# Tuning an antibody against a Pseudorhizobium DUF982 protein

The target is a DUF982 domain-containing protein from Pseudorhizobium, and the sequence used here may be just one domain of it.

Target sequence: MRDLCFLAPVPIVVGVGYPAQIESVLGATAFLNDRPSWQRDRLYSLALKACRAALAGEIEAETARTAFTAFARRHGLLAYEDDHLPAILTDAPADARQPV

The binding site combines a helical surface, where arginines mix with leucines, alanines and threonines, with neighbouring loops and strands. The binder is an antibody Fv, made of heavy and light variable domains.

Starting design: VH: EVQLQQSGPELVQPGASVKISCKTSGYTFKKSVMHWVKQSHGKSLEWIGGISAYNDKASYKQSFKDKATLTVDKSSSTAYMELNSLTSEDSAVYYCATTDLDYWGQGTLVTVSA VL: DILLTQSPAILSVSPGERVSFSCRASQSVFFFLHWFQQRINGSPRLLIEYADIRASGIPSRFSGSGSGTDFTLTINSVESEDIADYYCQQSLRRVQTFGSGTKLEIK

Predicted structure:
Amino acid sequence: MRDLCFLAPVPIVVGVGYPAQIESVLGATAFLNDRPSWQRDRLYSLALKACRAALAGEIEAETARTAFTAFARRHGLLAYEDDHLPAILTDAPADARQPV
Amino acid sequence: EVQLQQSGPELVQPGASVKISCKTSGYTFKKSVMHWVKQSHGKSLEWIGGISAYNDKASYKQSFKDKATLTVDKSSSTAYMELNSLTSEDSAVYYCATTDLDYWGQGTLVTVSA
Amino acid sequence: DILLTQSPAILSVSPGERVSFSCRASQSVFFFLHWFQQRINGSPRLLIEYADIRASGIPSRFSGSGSGTDFTLTINSVESEDIADYYCQQSLRRVQTFGSGTKLEIK
């Protein structure tokens, strides 16, 4: 029960950085803790609260995933994956992680 | 822009099955969860279940567990719901909706009549 | 399952009036309560998420308040385009539930 994996990853991109996948409540919590102050609005607070409640076993991981996704959507952080454009880059995060 | 386009209305006999499609575009379908909702005429909305397009895992409200089957086709970015052993009580509009329920399909009317 | 009770079933008001919709949960849903508008022959439209946050593109005349078990949707000056059914919905549990709805009529 410490796994707290999401039913589906949340695809994230920040600025010109690499796309990343947030796959768990722990991953979402770490991402939220690294947000700059101008992104720390009410949805940020709700998403962080939801993630902490899920870690405490008080709510389900999917509930936290949904709140985290709402935060990411509000701030334009959700990545769009285009099968054509990033064929080399989008064969999963593995390509972005330089598999060799 | 996110779009969810559902298949057209169905007029079916009692005991039959129907399969409703929900074709999506404008977001990363294979890293998402799709929800299905029933609305009987003049009644509220009732959650049926959800399916992860990432790992194909579905969950259902207990009352729909033997009625509905949720599947996905990642290659066409399409979610499906099959309803079996139809009765007049299954006559309703059925919706697909994204994880946050912020985008909804247009609805599919299913009418079960003799 | 968490029961959501909406009251009243029907609100009949004049254009420009302030109107409030009530939703009560059978147990605390904290802030995991959302409001939807559904016009005749339309799909549900998200108005308010997480009790008091307006969804993108929603006019400022709509607002939400509350936490725990008691929640309110308010339209501070009703317009004719607001004729619709209004539903609350909770997302605290995996089995999501909706309220029975409140129909808004314009005199």

Every structure here is a computed model, and every binding outcome is a prediction drawn from those models, with nothing measured. Numbering runs sequentially along each chain. Antibody residues are labelled heavy or light, and the starting design is the first lead.

## Heavy Thr28 to Asn

Heavy Thr28, in CDR-H1, only grazes the target's Ala79, Tyr80 and Glu81. The Asn variant's predicted affinity rises above the starting design's, making it the current lead. Asn packs against target Pro11, while heavy Lys31 stops packing on Gln21. The longer side chain may give this loop a better foothold.

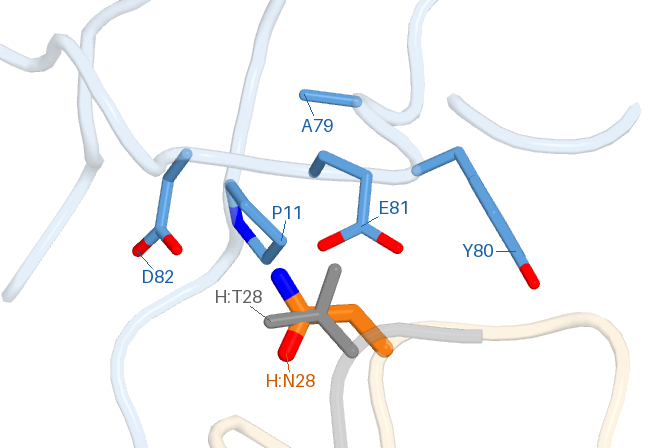
Heavy Thr28 to Asn near Pro11 and Ala79 through Asp82, with the old side chain gray, the new one orange and target residues blue. The close-ups each come from a single predicted structure, whose polar contacts are dashed; the text follows the consensus of the predictions, so the two can differ.

## Heavy Ser52 to Ala

Heavy Ser52, in CDR-H2, packs against target Leu7 and hydrogen-bonds to its backbone. The predicted outcome for Ala, compared with the current lead, is a loss. Ala makes no steady contact and the pose shifts, with heavy Asn28 and Lys31 losing contacts as the light chain gains some. The missing hydroxyl probably served as an anchor.

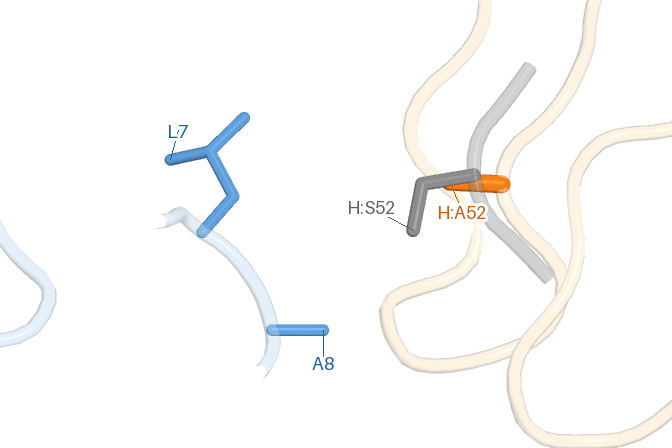
Heavy Ser52 to Ala, beside target Leu7 and Ala8.

## Light Arg54 to Lys

Light Arg54, in CDR-L2, hydrogen-bonds through its backbone to target Arg74. Switching to Lys seems to do nothing to predicted binding, so Arg stays. Lys hardly reaches Arg74, suggesting that the bond contributes little.

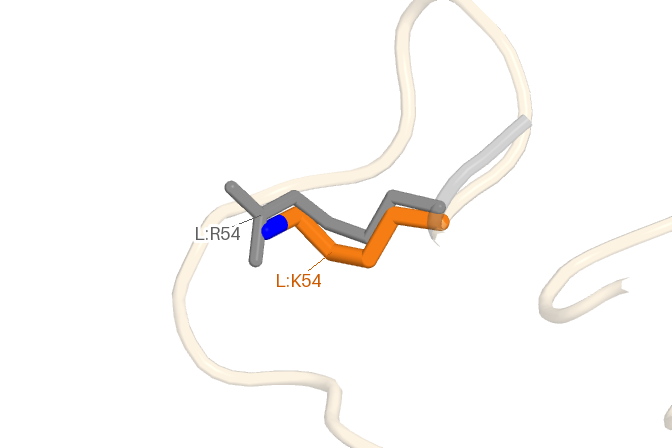
Light Arg54 to Lys, with no target residue close enough to draw.

## Heavy Tyr54 to Leu

Heavy Tyr54, in CDR-H2, rests on target Ala8 and Pro9. The Leu variant's computed affinity sinks far below the current lead's. The model can no longer place the antibody reliably, so there are no new contacts to read. Aromatic rings stack well against proline, and branched Leu may be a poor replacement for that flat face.

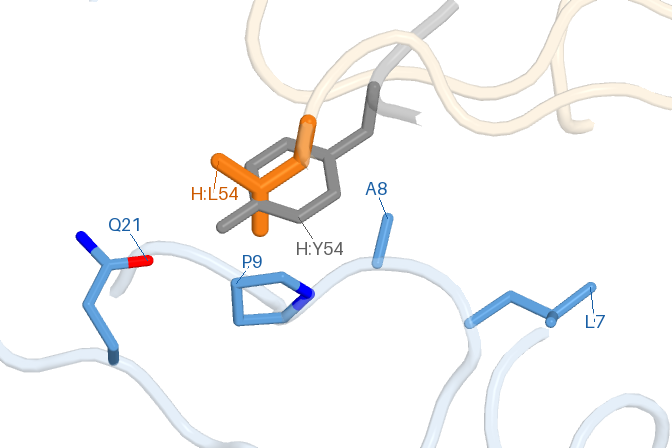
Heavy Tyr54 to Leu, near target Leu7, Ala8, Pro9 and Gln21.

## Light Phe32 to Asn

Light Phe32, in CDR-L1, packs against target Ala50, Ile59 and Thr63. For Asn, the modelled result against the current lead is a loss. Asn finds no lasting contact, and other packing lapses too, including light Leu92 on Ile59. This largely nonpolar patch seems to need the ring's broad surface.

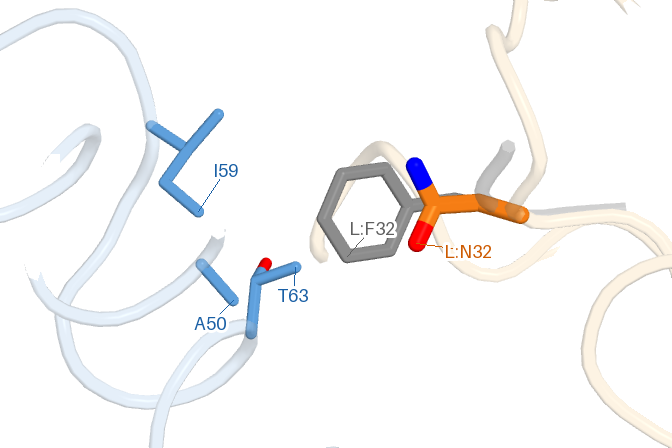
Light Phe32 to Asn, with target Ala50, Ile59 and Thr63.

## Heavy Thr99 to Tyr

Heavy Thr99, in CDR-H3, packs against target Thr66. The Tyr substitution is predicted to hurt badly, and Thr remains. Tyr hydrogen-bonds to Glu62 and leans on Arg65, but heavy Lys31 loses its backbone bond to Arg65 and light Phe32 leaves Ala50. Accommodating the bulky ring may cost more than its new contacts repay.

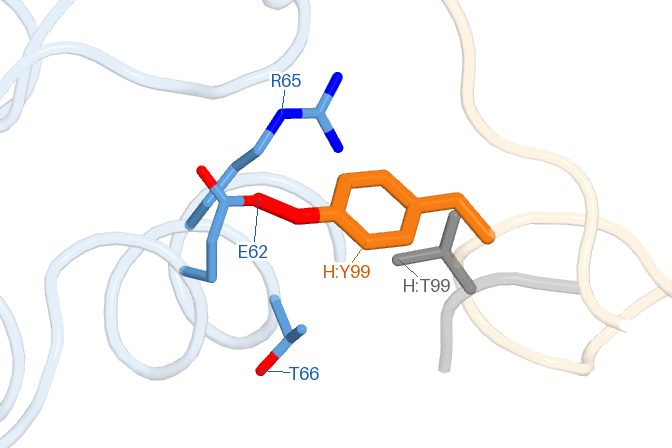
Heavy Thr99 to Tyr, among target Glu62, Arg65 and Thr66.

## Light Phe32 to Leu

The current lead still has light Phe32 against target Ala50, Ile59 and Thr63. With Leu, expected affinity falls far below the lead's, and no trustworthy binding arrangement emerges. Since both polar Asn and greasy Leu fall short, the ring's size and shape probably matter as well as its hydrophobicity.

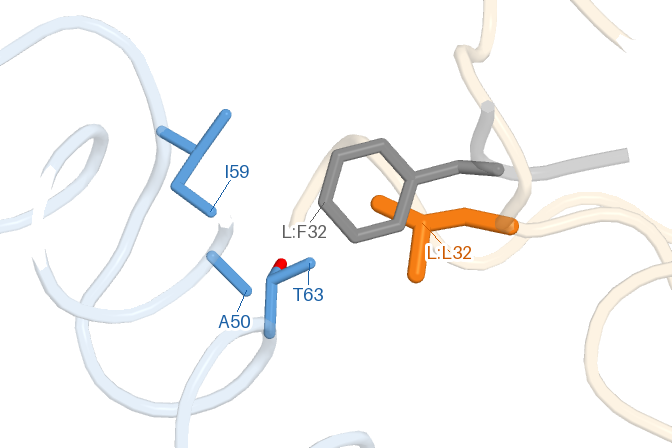
Light Phe32 to Leu, with target Ala50, Ile59 and Thr63.

## Light Leu92 to Ile

Light Leu92, in CDR-L3, packs on target Ile59 and makes a backbone hydrogen bond to Thr63. The predicted outcome for Ile is a wash, leaving the current lead in place. Ile preserves both interactions, as might be expected from an equally sized aliphatic side chain.

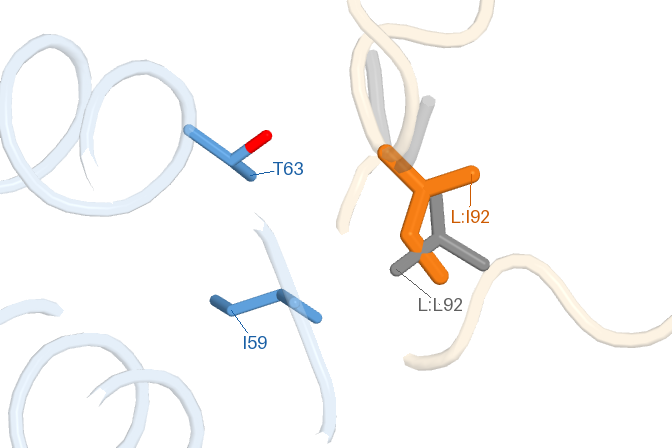
Light Leu92 to Ile, next to target Ile59 and Thr63.

## Light Leu92 to His

This candidate puts His in place of the same leucine, which touches target Ile59 and Thr63. The substitution seems to hurt predicted binding severely, so Leu stays. His retains the packing and the backbone bond, so contacts alone do not explain the drop. A polar ring may simply sit poorly against Ile59.

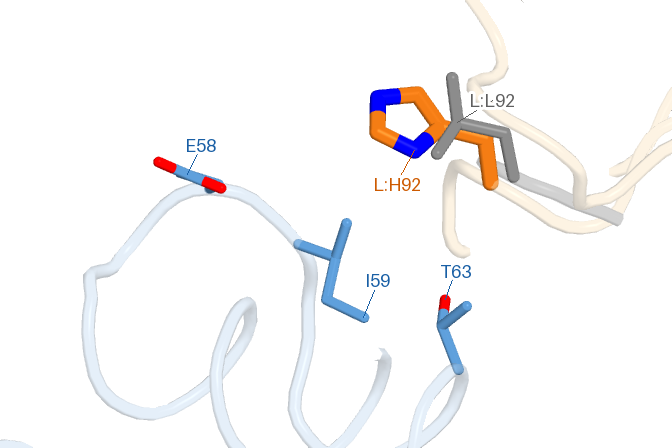
Light Leu92 to His, near target Glu58, Ile59 and Thr63.

## Heavy Thr99 to Asp

Heavy Thr99 still lies against target Thr66. The Asp variant's modelled affinity climbs above the current lead's, and it takes over as lead. Asp forms a salt bridge with Arg65, although target Arg73 loses its bridge to light Glu49 and its packing with heavy Asp102. A compact acid probably engages Arg65 without the crowding that Tyr may cause.

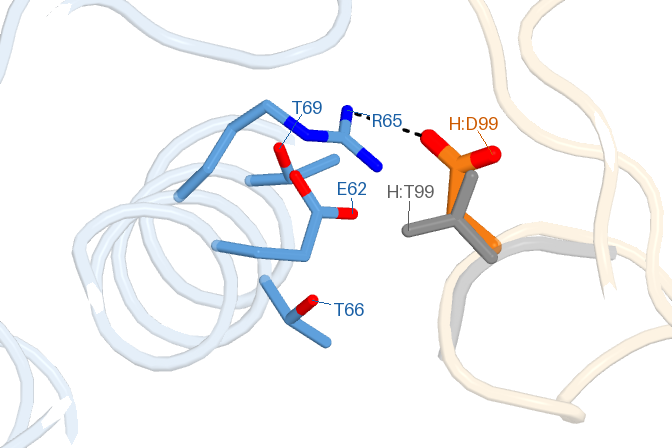
Heavy Thr99 to Asp, among target Glu62, Arg65, Thr66 and Thr69.

## Heavy Lys31 to Phe

Heavy Lys31, in CDR-H1, packs on target Pro9 and Pro11, hydrogen-bonds to Gln21 and forms a salt bridge with Asp82. Against the current lead, Phe is predicted to be a wash, and Lys is kept. The ring covers both prolines and Gln21, while heavy Tyr27 settles on Tyr80. Extra packing plausibly offsets the lost polar bonds.

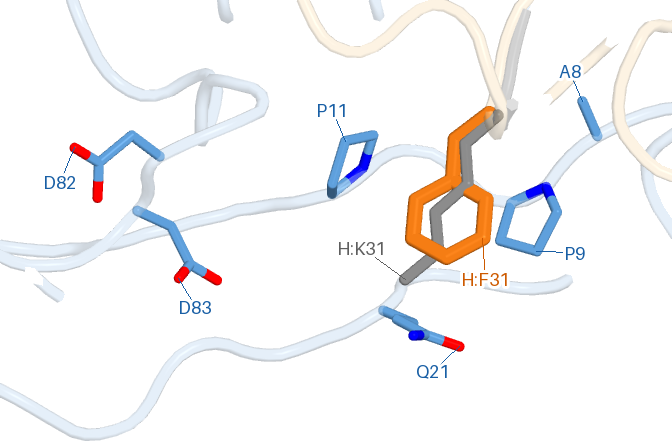
Heavy Lys31 to Phe, with target Pro9, Pro11, Gln21 and Asp82 among the residues drawn.

## Light Leu92 to Thr

Light Leu92 continues to pack on target Ile59 and bond through its backbone to Thr63. The change to Thr appears to weaken modelled binding and is dropped. The backbone bond survives, but Thr does not pack on Ile59, which light Phe30 now touches. Together with Ile and His, this suggests a preference for a sizeable aliphatic group.

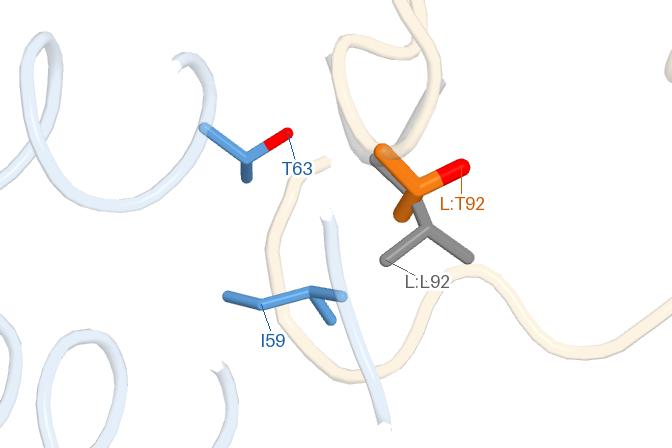
Light Leu92 to Thr, next to target Ile59 and Thr63.

## Heavy Ser32 to Asp

Heavy Ser32, in CDR-H1, just brushes target Ala8. The Asp variant's predicted affinity drops well below the current lead's, by a wide margin. Asp is just as distant from Ala8, but heavy Asp99 now sits close to the like-charged target Glu62. The added acid may disturb the loops and create repulsion indirectly.

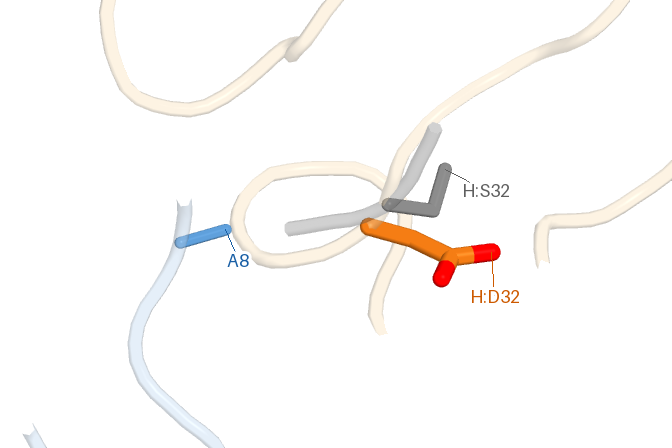
Heavy Ser32 to Asp, near target Ala8.

## Heavy Tyr27 to Ile

Heavy Tyr27, in CDR-H1, makes only glancing contact with target Tyr80. The computed outcome for Ile, relative to the current lead, is a wash, so Tyr stays. Ile is equally peripheral, and renewed packing of heavy Asp102 on Arg73 brings no evident benefit.

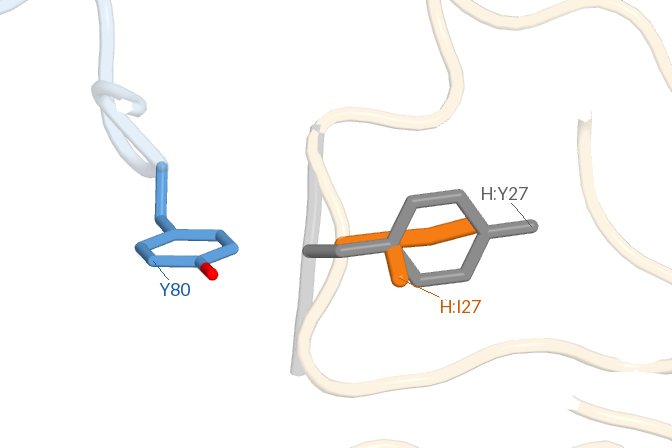
Heavy Tyr27 to Ile, near target Tyr80.

## Heavy Tyr27 to Trp

Here Trp replaces that tyrosine at the fringe of target Tyr80. The substitution seems to leave predicted binding unchanged and is not adopted. Even the larger ring only skims Tyr80, so this position probably lies too far out to matter much.

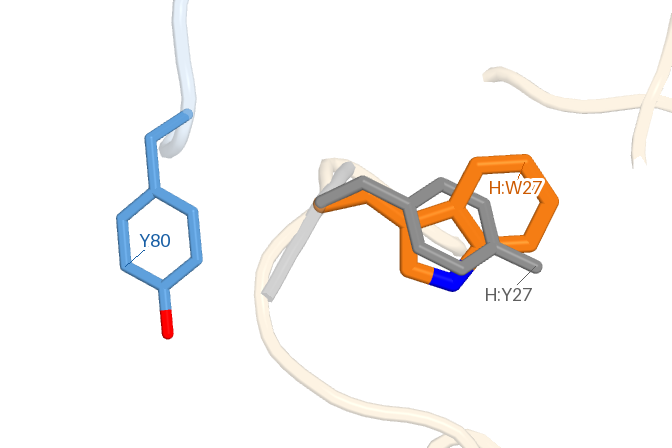
Heavy Tyr27 to Trp, near target Tyr80.

## Heavy Ser52 to Ala, with heavy Asp99 present

Heavy Ser52 still packs on target Leu7 and bonds to its backbone, now in a lead carrying heavy Asp99. The Ala variant's expected affinity sinks below the current lead's. This time Ala keeps the packing, but the hydrogen bond goes, as does heavy Asn55's bond to the same residue's backbone. Losses in both backgrounds point to the hydroxyl as the useful feature.

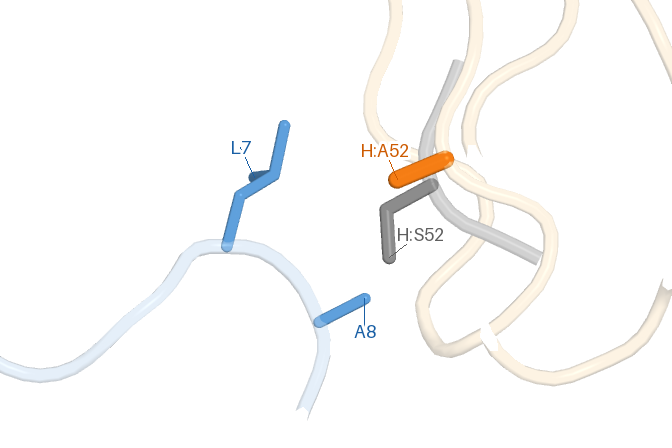
Heavy Ser52 to Ala, beside target Leu7 and Ala8.

## Heavy Asp102 to Phe

Heavy Asp102, in CDR-H3, forms a salt bridge with target Arg73. The predicted outcome for Phe is a gain over the current lead, and it is carried forward. Phe packs against Arg73, possibly drawing on the cation–π attraction between arginine and aromatic rings. Heavy Asp100 still pairs with that arginine's charge, so a second acid may have offered less than a ring.

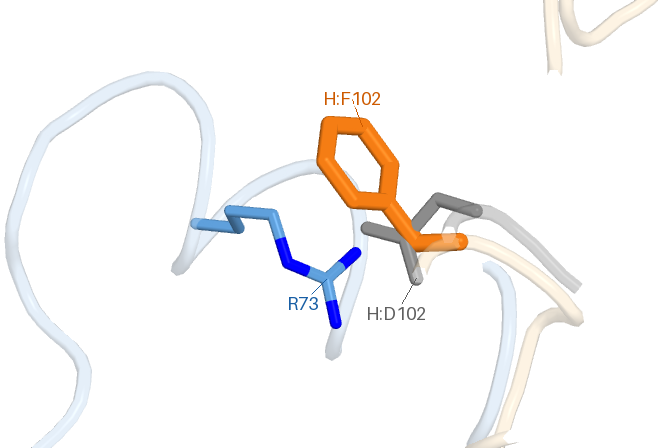
Heavy Asp102 to Phe, against target Arg73.

## The resulting antibody

The best design carries heavy Thr28 to Asn, Thr99 to Asp and Asp102 to Phe, with the light chain unchanged. It is predicted to bind far better than the starting design, and its interface is modelled with confidence.

Final design: VH: EVQLQQSGPELVQPGASVKISCKTSGYNFKKSVMHWVKQSHGKSLEWIGGISAYNDKASYKQSFKDKATLTVDKSSSTAYMELNSLTSEDSAVYYCATDDLFYWGQGTLVTVSA VL: DILLTQSPAILSVSPGERVSFSCRASQSVFFFLHWFQQRINGSPRLLIEYADIRASGIPSRFSGSGSGTDFTLTINSVESEDIADYYCQQSLRRVQTFGSGTKLEIK

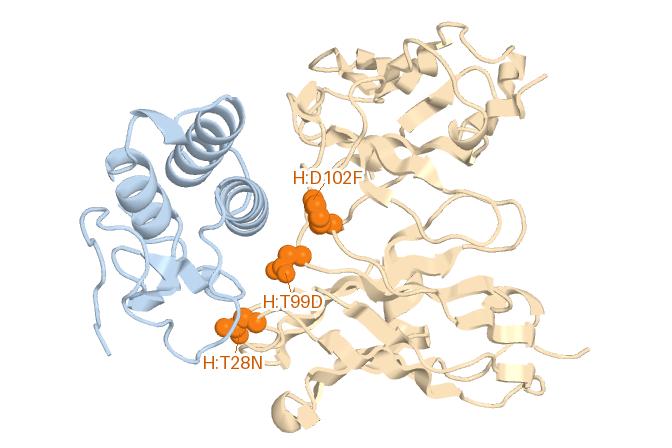
The whole final complex, with the target pale blue, the binder pale orange and side chains that differ from the start as orange spheres.

## What this target wants

The predictions favor matching the target's arginines with complementary partners: a compact acid at heavy 99 for Arg65, and an aromatic at heavy 102 alongside heavy Asp100 for Arg73. They also favor heavy Asn28, which in the final model packs on Pro11 and hydrogen-bonds to Asp82 and the Tyr80 backbone.

The nonpolar patches appear selective about shape. The models prefer heavy Tyr54 over target Ala8 and Pro9, light Phe32 against Ala50, Ile59 and Thr63, and Leu or Ile at light 92. The target's Leu7 backbone calls for a hydrogen-bonding partner such as heavy Ser52. Light Tyr50, Asp52 and Arg94 also engage the target, though no candidate tests them.

Heavy 27, heavy 31 and light 54 tolerate the alternatives tried. The predictions argue against replacing the rings at heavy 54 or light 32 with smaller groups, removing the hydroxyl at heavy 52, or introducing a bulky ring at heavy 99, an acid at heavy 32 or a polar residue at light 92.